# Fitting a minibinder to the helical face of a cobalamin-binding protein

The surface this binder covers is a stretch of helices and short loops on a cobalamin-binding protein from Eubacteriales. Methionines, leucines and isoleucines lie across it, interspersed with polar and charged side chains. The binder is a helical miniprotein of 73 residues.

Target sequence: METKEALLKKLSDCVFDMEDEEVVDVVKEYIACGYDPEEGMLRGLVDGMKRASGLYEEGEYFVPELIVCSDAMYAGIEEFQKYLPDSEHTSIGKVAIGVVEGDTHDIGKNLVKIMMETGGFDVCDLGRDVPLDKFVDYVKENEVDILCLSSLMTTTMPGMGIVIDKLKEAGLRGKVKIMVGGAPVSPAFAEKIGADGYTGSAIEAVEYAKSLVDA

Starting binder: SNFAEALIEAFEVMISIAASALKSDPESASRFIRRAFEIVEENMDGFSDDEAEEVRSRLEKFADPLEDEIRNR

Every structure and outcome here is a computer prediction, and none has been tested at the bench. Each mutant is built on the current lead, the best design so far, and compared with it.

## Binder helices 2 and 3

The first mutant combines F37N in helix 2 with R56W in helix 3. The starting design has no reliable placement on the target, so neither old residue has known partners. The pair leaves the predicted hold looser, and the start remains the current lead. The mutant's position is also uncertain, so contacts offer no explanation.

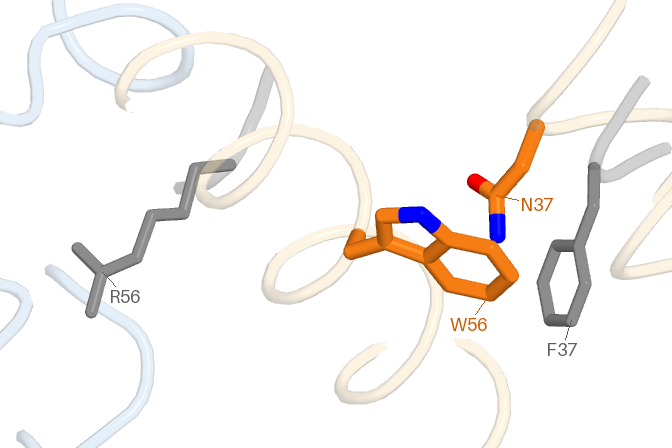
F37N and R56W, with the old binder overlaid on the new pose, old side chains gray and new ones orange; target residues, blue in these close-ups, are too distant to appear here. The close-ups each come from a single predicted structure, whose polar contacts are dashed; some don't hold up in repeat predictions, and the text doesn't count them.

G46R replaces a helix 2 glycine, again with no known partners. Predicted binding strength seems higher than for the start, and this mutant becomes the current lead. The binder now has a credible pose, with R46 hydrogen-bonding to the backbone of target P85. A long side chain reaching that loop may help fix the binder in place.

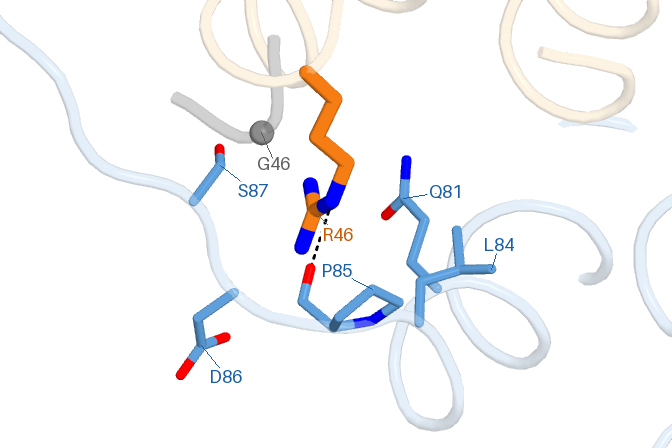
G46R beside target Q81, L84, P85, D86 and S87.

## The binder's N-terminus and the region around target D106

Next come F3Y, R34L and E67I together. F3 rests against target E38, M41, Q81 and L84, while R34 forms a salt bridge with target D106 near the like-charged R128. E67 touches target L111 and S201 and hydrogen-bonds to the backbone of A202.

The trio hurts predicted binding and is dropped. Y3 keeps only target M41 and L84, L34 meets target I107, and I67 touches target I203. Both the salt bridge and the hydrogen bond are gone, but no single mutation can be blamed.

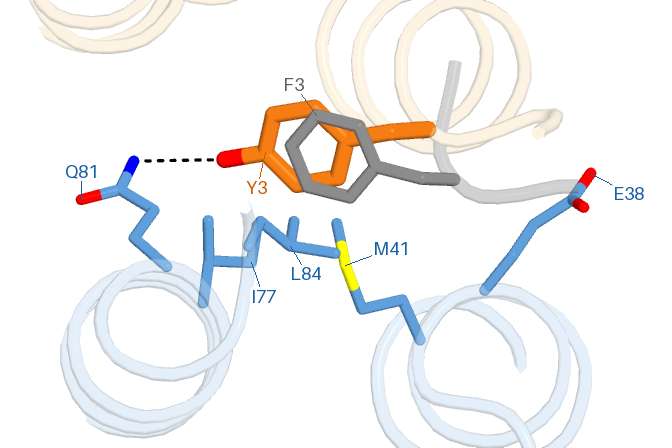
F3Y among target E38, M41, I77, Q81 and L84.

R34L returns with E42Y, changing the arginine paired with target D106 and a glutamate that has no steady partner. The modelled hold stays about as it was, so neither is kept. L34 lies against target N110, and Y42 against target Y74. Either the salt bridge is worth little or the new packing offsets its loss.

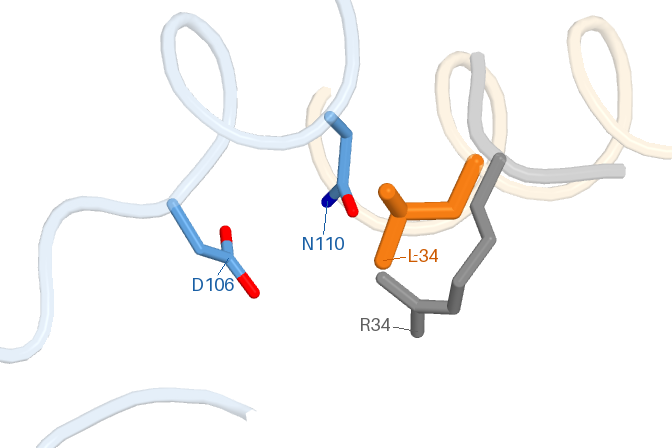
R34L near target D106 and N110.

R34Y alone tests the same link to target D106. Computed binding strength seems level with the current lead, which stays. The tyrosine hydrogen-bonds to target D106 and leans on N110, suggesting that position 34 needs no positive charge.

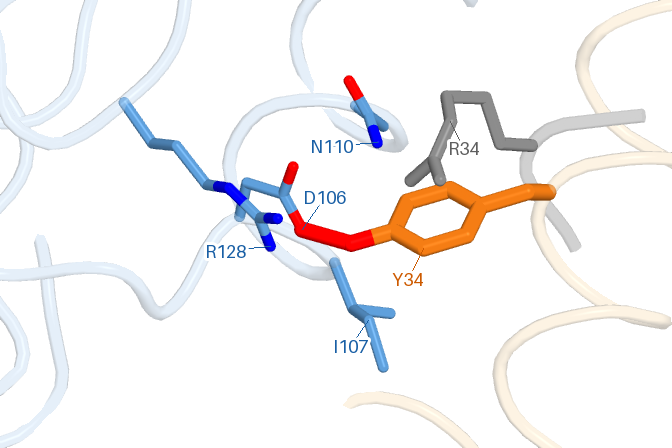
R34Y with target D106, I107, N110 and R128.

Another mutant pairs F3Y with M14L. F3 has its contacts around target M41, and M14, in helix 1, sits against target S70 and M73. The combination helps predicted binding, and both mutations are carried forward.

Y3 touches target E38, M41 and L84 and adds a backbone hydrogen bond with E38. L14 nestles against target M49 and M73, a greasy patch that plausibly suits leucine. The two share the credit.

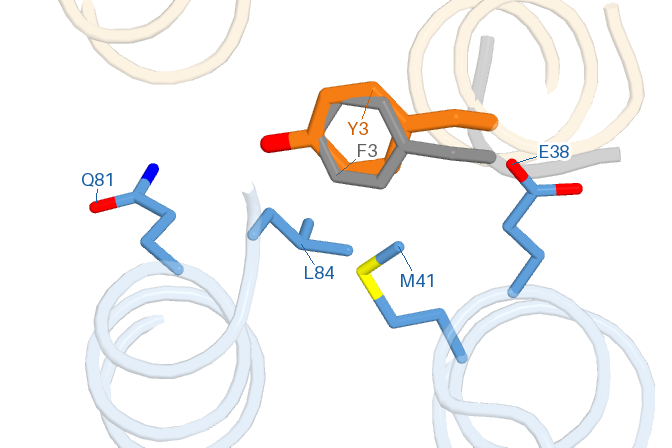
F3Y against target E38, M41, Q81 and L84.

## Along target residues 111 to 117

E67M replaces the glutamate that touches target L111, S201 and A202 and hydrogen-bonds to the A202 backbone. It leaves the predicted hold looser than the current lead's and is discarded. M67 contacts target G108 and L111 but loses the hydrogen bond. Isoleucine lost it too, so this spot probably wants a polar acceptor.

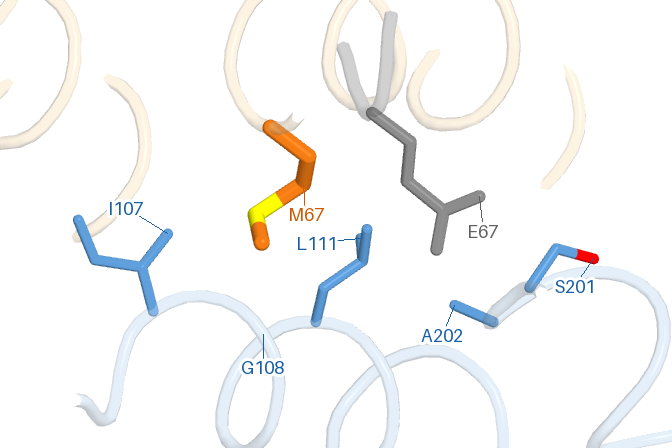
E67M near target I107, G108, L111, S201 and A202.

L59F enlarges a helix 3 leucine that rests on target I114. Expected binding strength seems lower, so leucine stays. The ring reaches target L111, I114 and M115, yet elsewhere binder R46 loses target Q81 and binder E67 loses target S201. The extra bulk may nudge the binder out of its best fit.

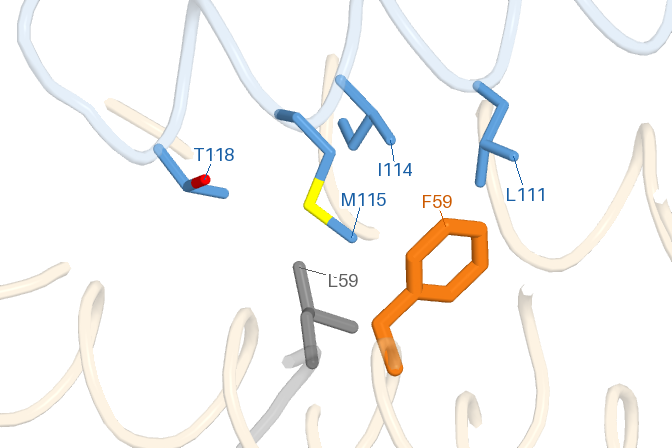
L59F facing target L111, I114, M115 and T118.

Now R34Y is joined by E41S. R34 still pairs with target D106. E41 lies against target K113, I114 and E117, forming a salt bridge with the lysine but sitting close to the glutamate's negative charge. The pair helps modelled binding and becomes the current lead.

Y34 hydrogen-bonds to target D106 and touches I107, while S41 hydrogen-bonds to target E117. Because R34Y was neutral alone on an earlier lead, E41S is the likelier contributor, trading repulsion for a hydrogen bond.

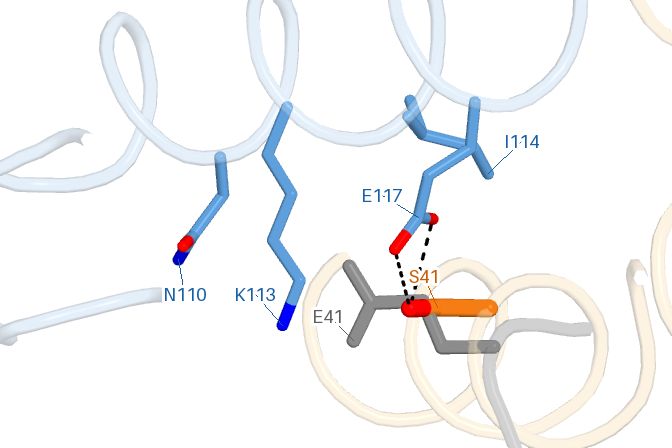
E41S beside target N110, K113, I114 and E117.

## Around target M73 and T118

L14P puts proline in helix 1, where leucine touches target M73. The predicted hold is much looser, and the mutant is dropped. P14 contacts target M73 and Y74, but binder E38 and E42 both lose target Y74. Proline cannot donate a backbone hydrogen bond and probably distorts the helix.

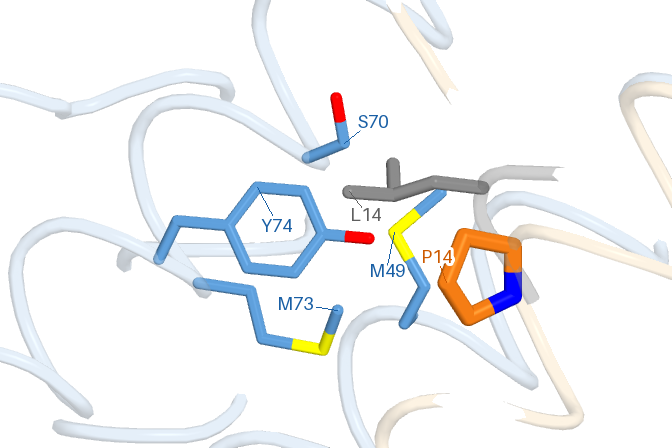
L14P with target M49, S70, M73 and Y74.

R35Q and R56V remove two arginines. R35 forms a salt bridge with target D71 and leans on Y74, while R56 lies along target M115 and T118, hydrogen-bonding to the threonine's side chain and backbone. Computed binding strength seems lower, and neither is kept.

Q35 finds hydrogen bonds to target S70 and D71, but V56 retains only target M115. Losing the grip on target T118 is the more plausible cost, though the mutations are not separated.

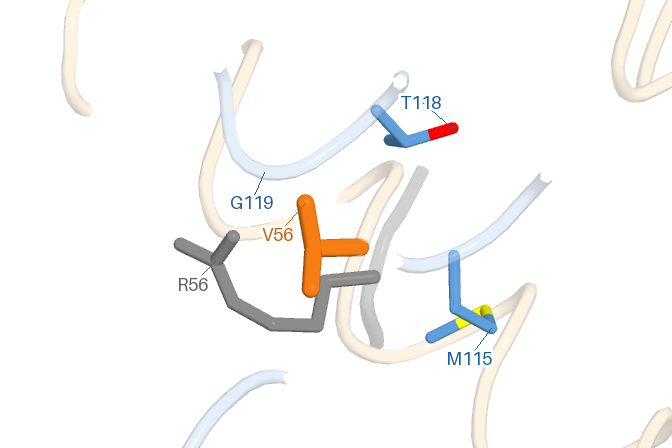
R56V near target M115, T118 and G119.

R56P alone changes that arginine on target M115 and T118. It badly hurts predicted binding, so arginine stays. P56 only grazes target I203, and binder S41 loses its hydrogen bond to target E117. A kink in helix 3 likely compounds the loss of the arginine's contacts.

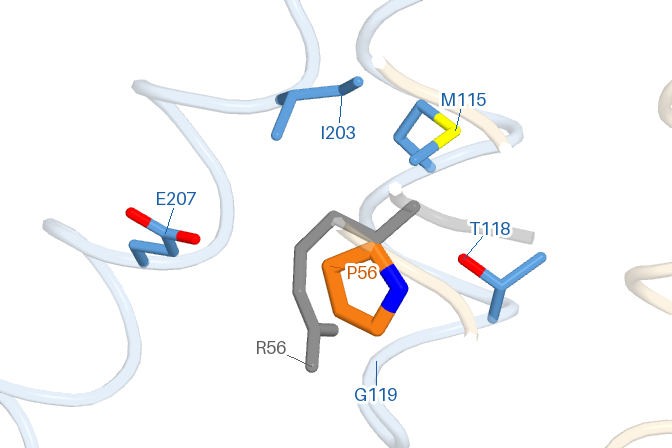
R56P with target M115, T118, G119, I203 and E207.

## Binder helix 2 and its neighbors

A21I, R35Q and F37M arrive together. A21 just brushes target Y56, R35 contacts target D71 and Y74, and F37 lies across target N110, L111 and I114. The trio leaves the modelled hold tighter, and all three enter the current lead.

I21 reaches target Y56 and V63, Q35 hydrogen-bonds to target S70 and D71, and M37 keeps target L111 and I114. Fuller packing at 21 or the polar bonds at 35 could explain the gain.

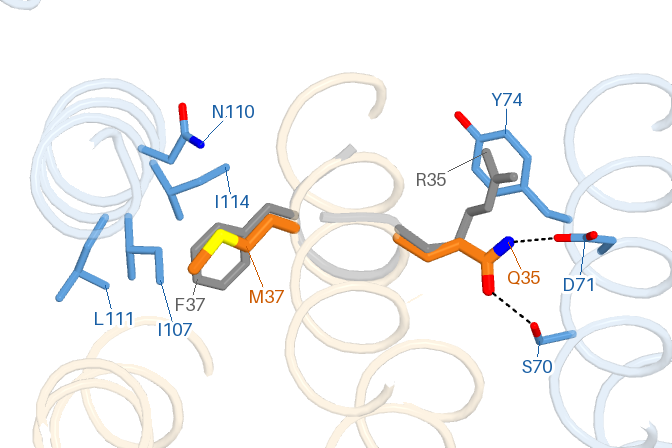
F37M and R35Q among target S70, D71, Y74, I107, N110, L111 and I114.

M37F reverses one of those mutations, at the methionine touching target L111 and I114. Predicted binding strength seems higher than for the current lead, and phenylalanine is kept. It regains target N110, and its flat ring probably covers this patch better. The previous gain therefore appears to come from A21I, R35Q or both.

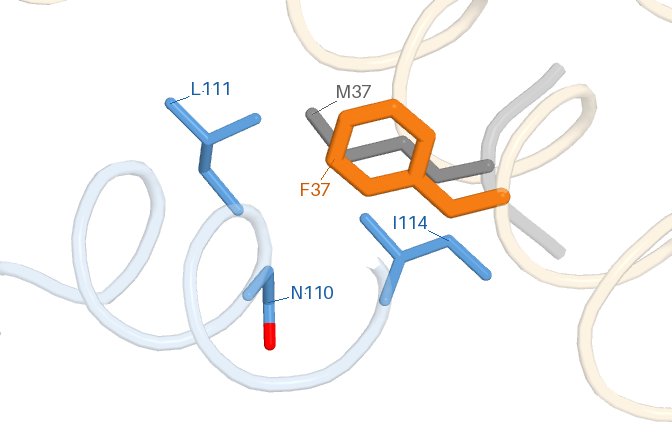
M37F against target N110, L111 and I114.

S28I is then paired with F37M. S28 makes only glancing contact with target V63 and I67, while F37 covers target N110, L111 and I114. The pair sharply hurts computed binding and is discarded.

I28 packs against target V63 and I67, and M37 keeps the ring's partners, so local contacts do not explain the drop. Methionine already looked weaker at 37, and isoleucine at 28 may add crowding.

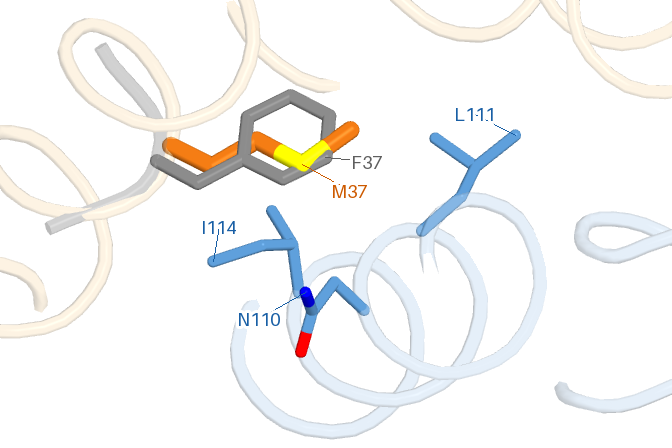
F37M beside target N110, L111 and I114.

## Around target Y74, I107 and I203

A10M, F32T and E38L make up the next mutant. Binder A10 touches target M73, and binder F32 covers target L66, I67 and S70. Binder E38 rests on target Y74 and forms a salt bridge with K113. The changes leave the predicted hold far looser, and none is kept.

M10 reaches target M41, L45, V46, M73 and I77, but T32 scarcely meets target I67, and L38 only skims target Y74. Losing the ring and the salt bridge may outweigh the new packing, or methionine may be too big.

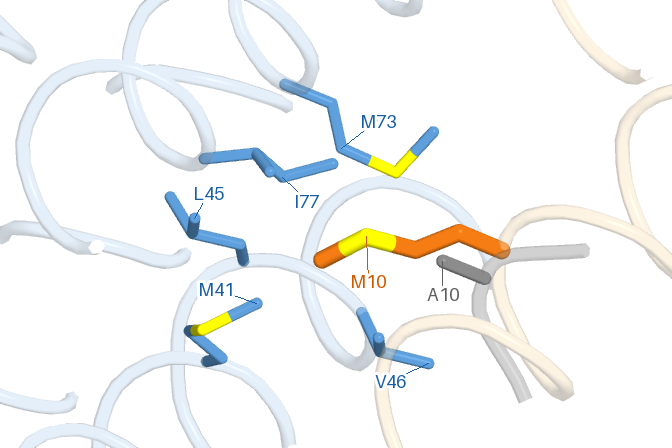
A10M among target M41, L45, V46, M73 and I77.

S30K and E60V change a serine that grazes target I107 and a glutamate that lies on target I203. Expected binding strength seems lower, so the current lead stands. K30 packs against target I107 and V60 still meets target I203, leaving no clear explanation in their contacts.

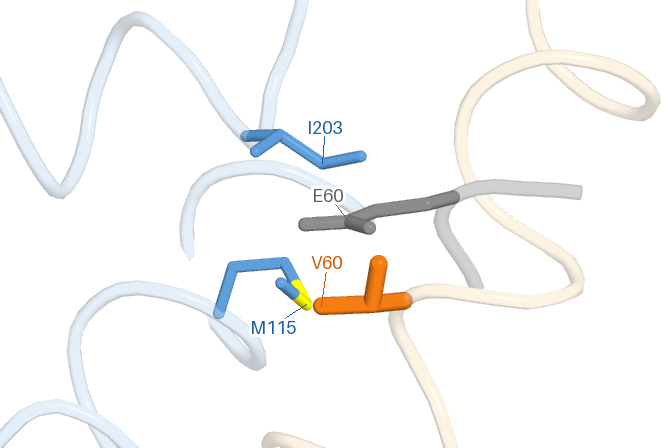
E60V near target M115 and I203.

## The whole interface

The best design overall is the lead established by M37F. It carries F3Y, M14L, A21I, R34Y, R35Q, E41S and G46R. Its predicted binding is far better than the start's, and its interface is modelled with confidence.

Final binder: SNYAEALIEAFEVLISIAASILKSDPESASRFIYQAFEIVSENMDRFSDDEAEEVRSRLEKFADPLEDEIRNR

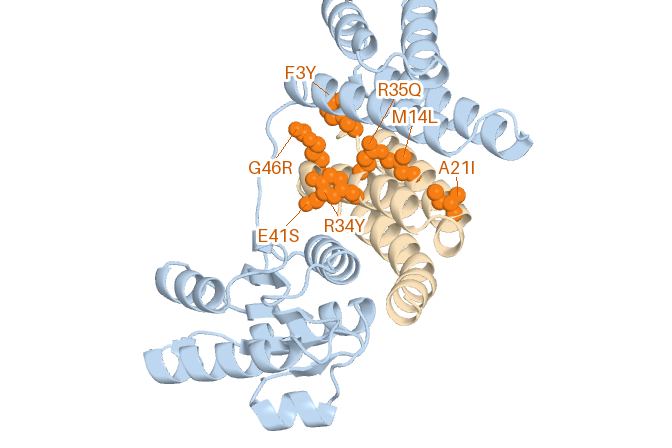
The final complex, with the target pale blue, the binder pale orange and side chains that differ from the start as orange spheres.

## What this target wants

The predictions favor well-fitted hydrophobic side chains along the target's helices. The clearest cases are phenylalanine at binder position 37 and leucine at 59, both on target I114. Support from combined mutations extends to binder Y3 on target M41, L14 on target M73, I21 on target V63 and F32 on target L66 and I67.

Around that packing, they favor hydrogen-bonding side chains: binder R46 to the target P85 backbone, R56 to target T118, and E67 to the target A202 backbone. Binder S41 opposite target E117 probably helps, and Q35 fits beside target S70 and D71. Position 34 is comparatively forgiving.

The predictions argue against proline at binder positions 14 and 56, a hydrophobic replacement at 67, a bulky ring at 59 and, more tentatively, a negative charge facing target E117. Extra contacts alone do not reliably improve predicted binding.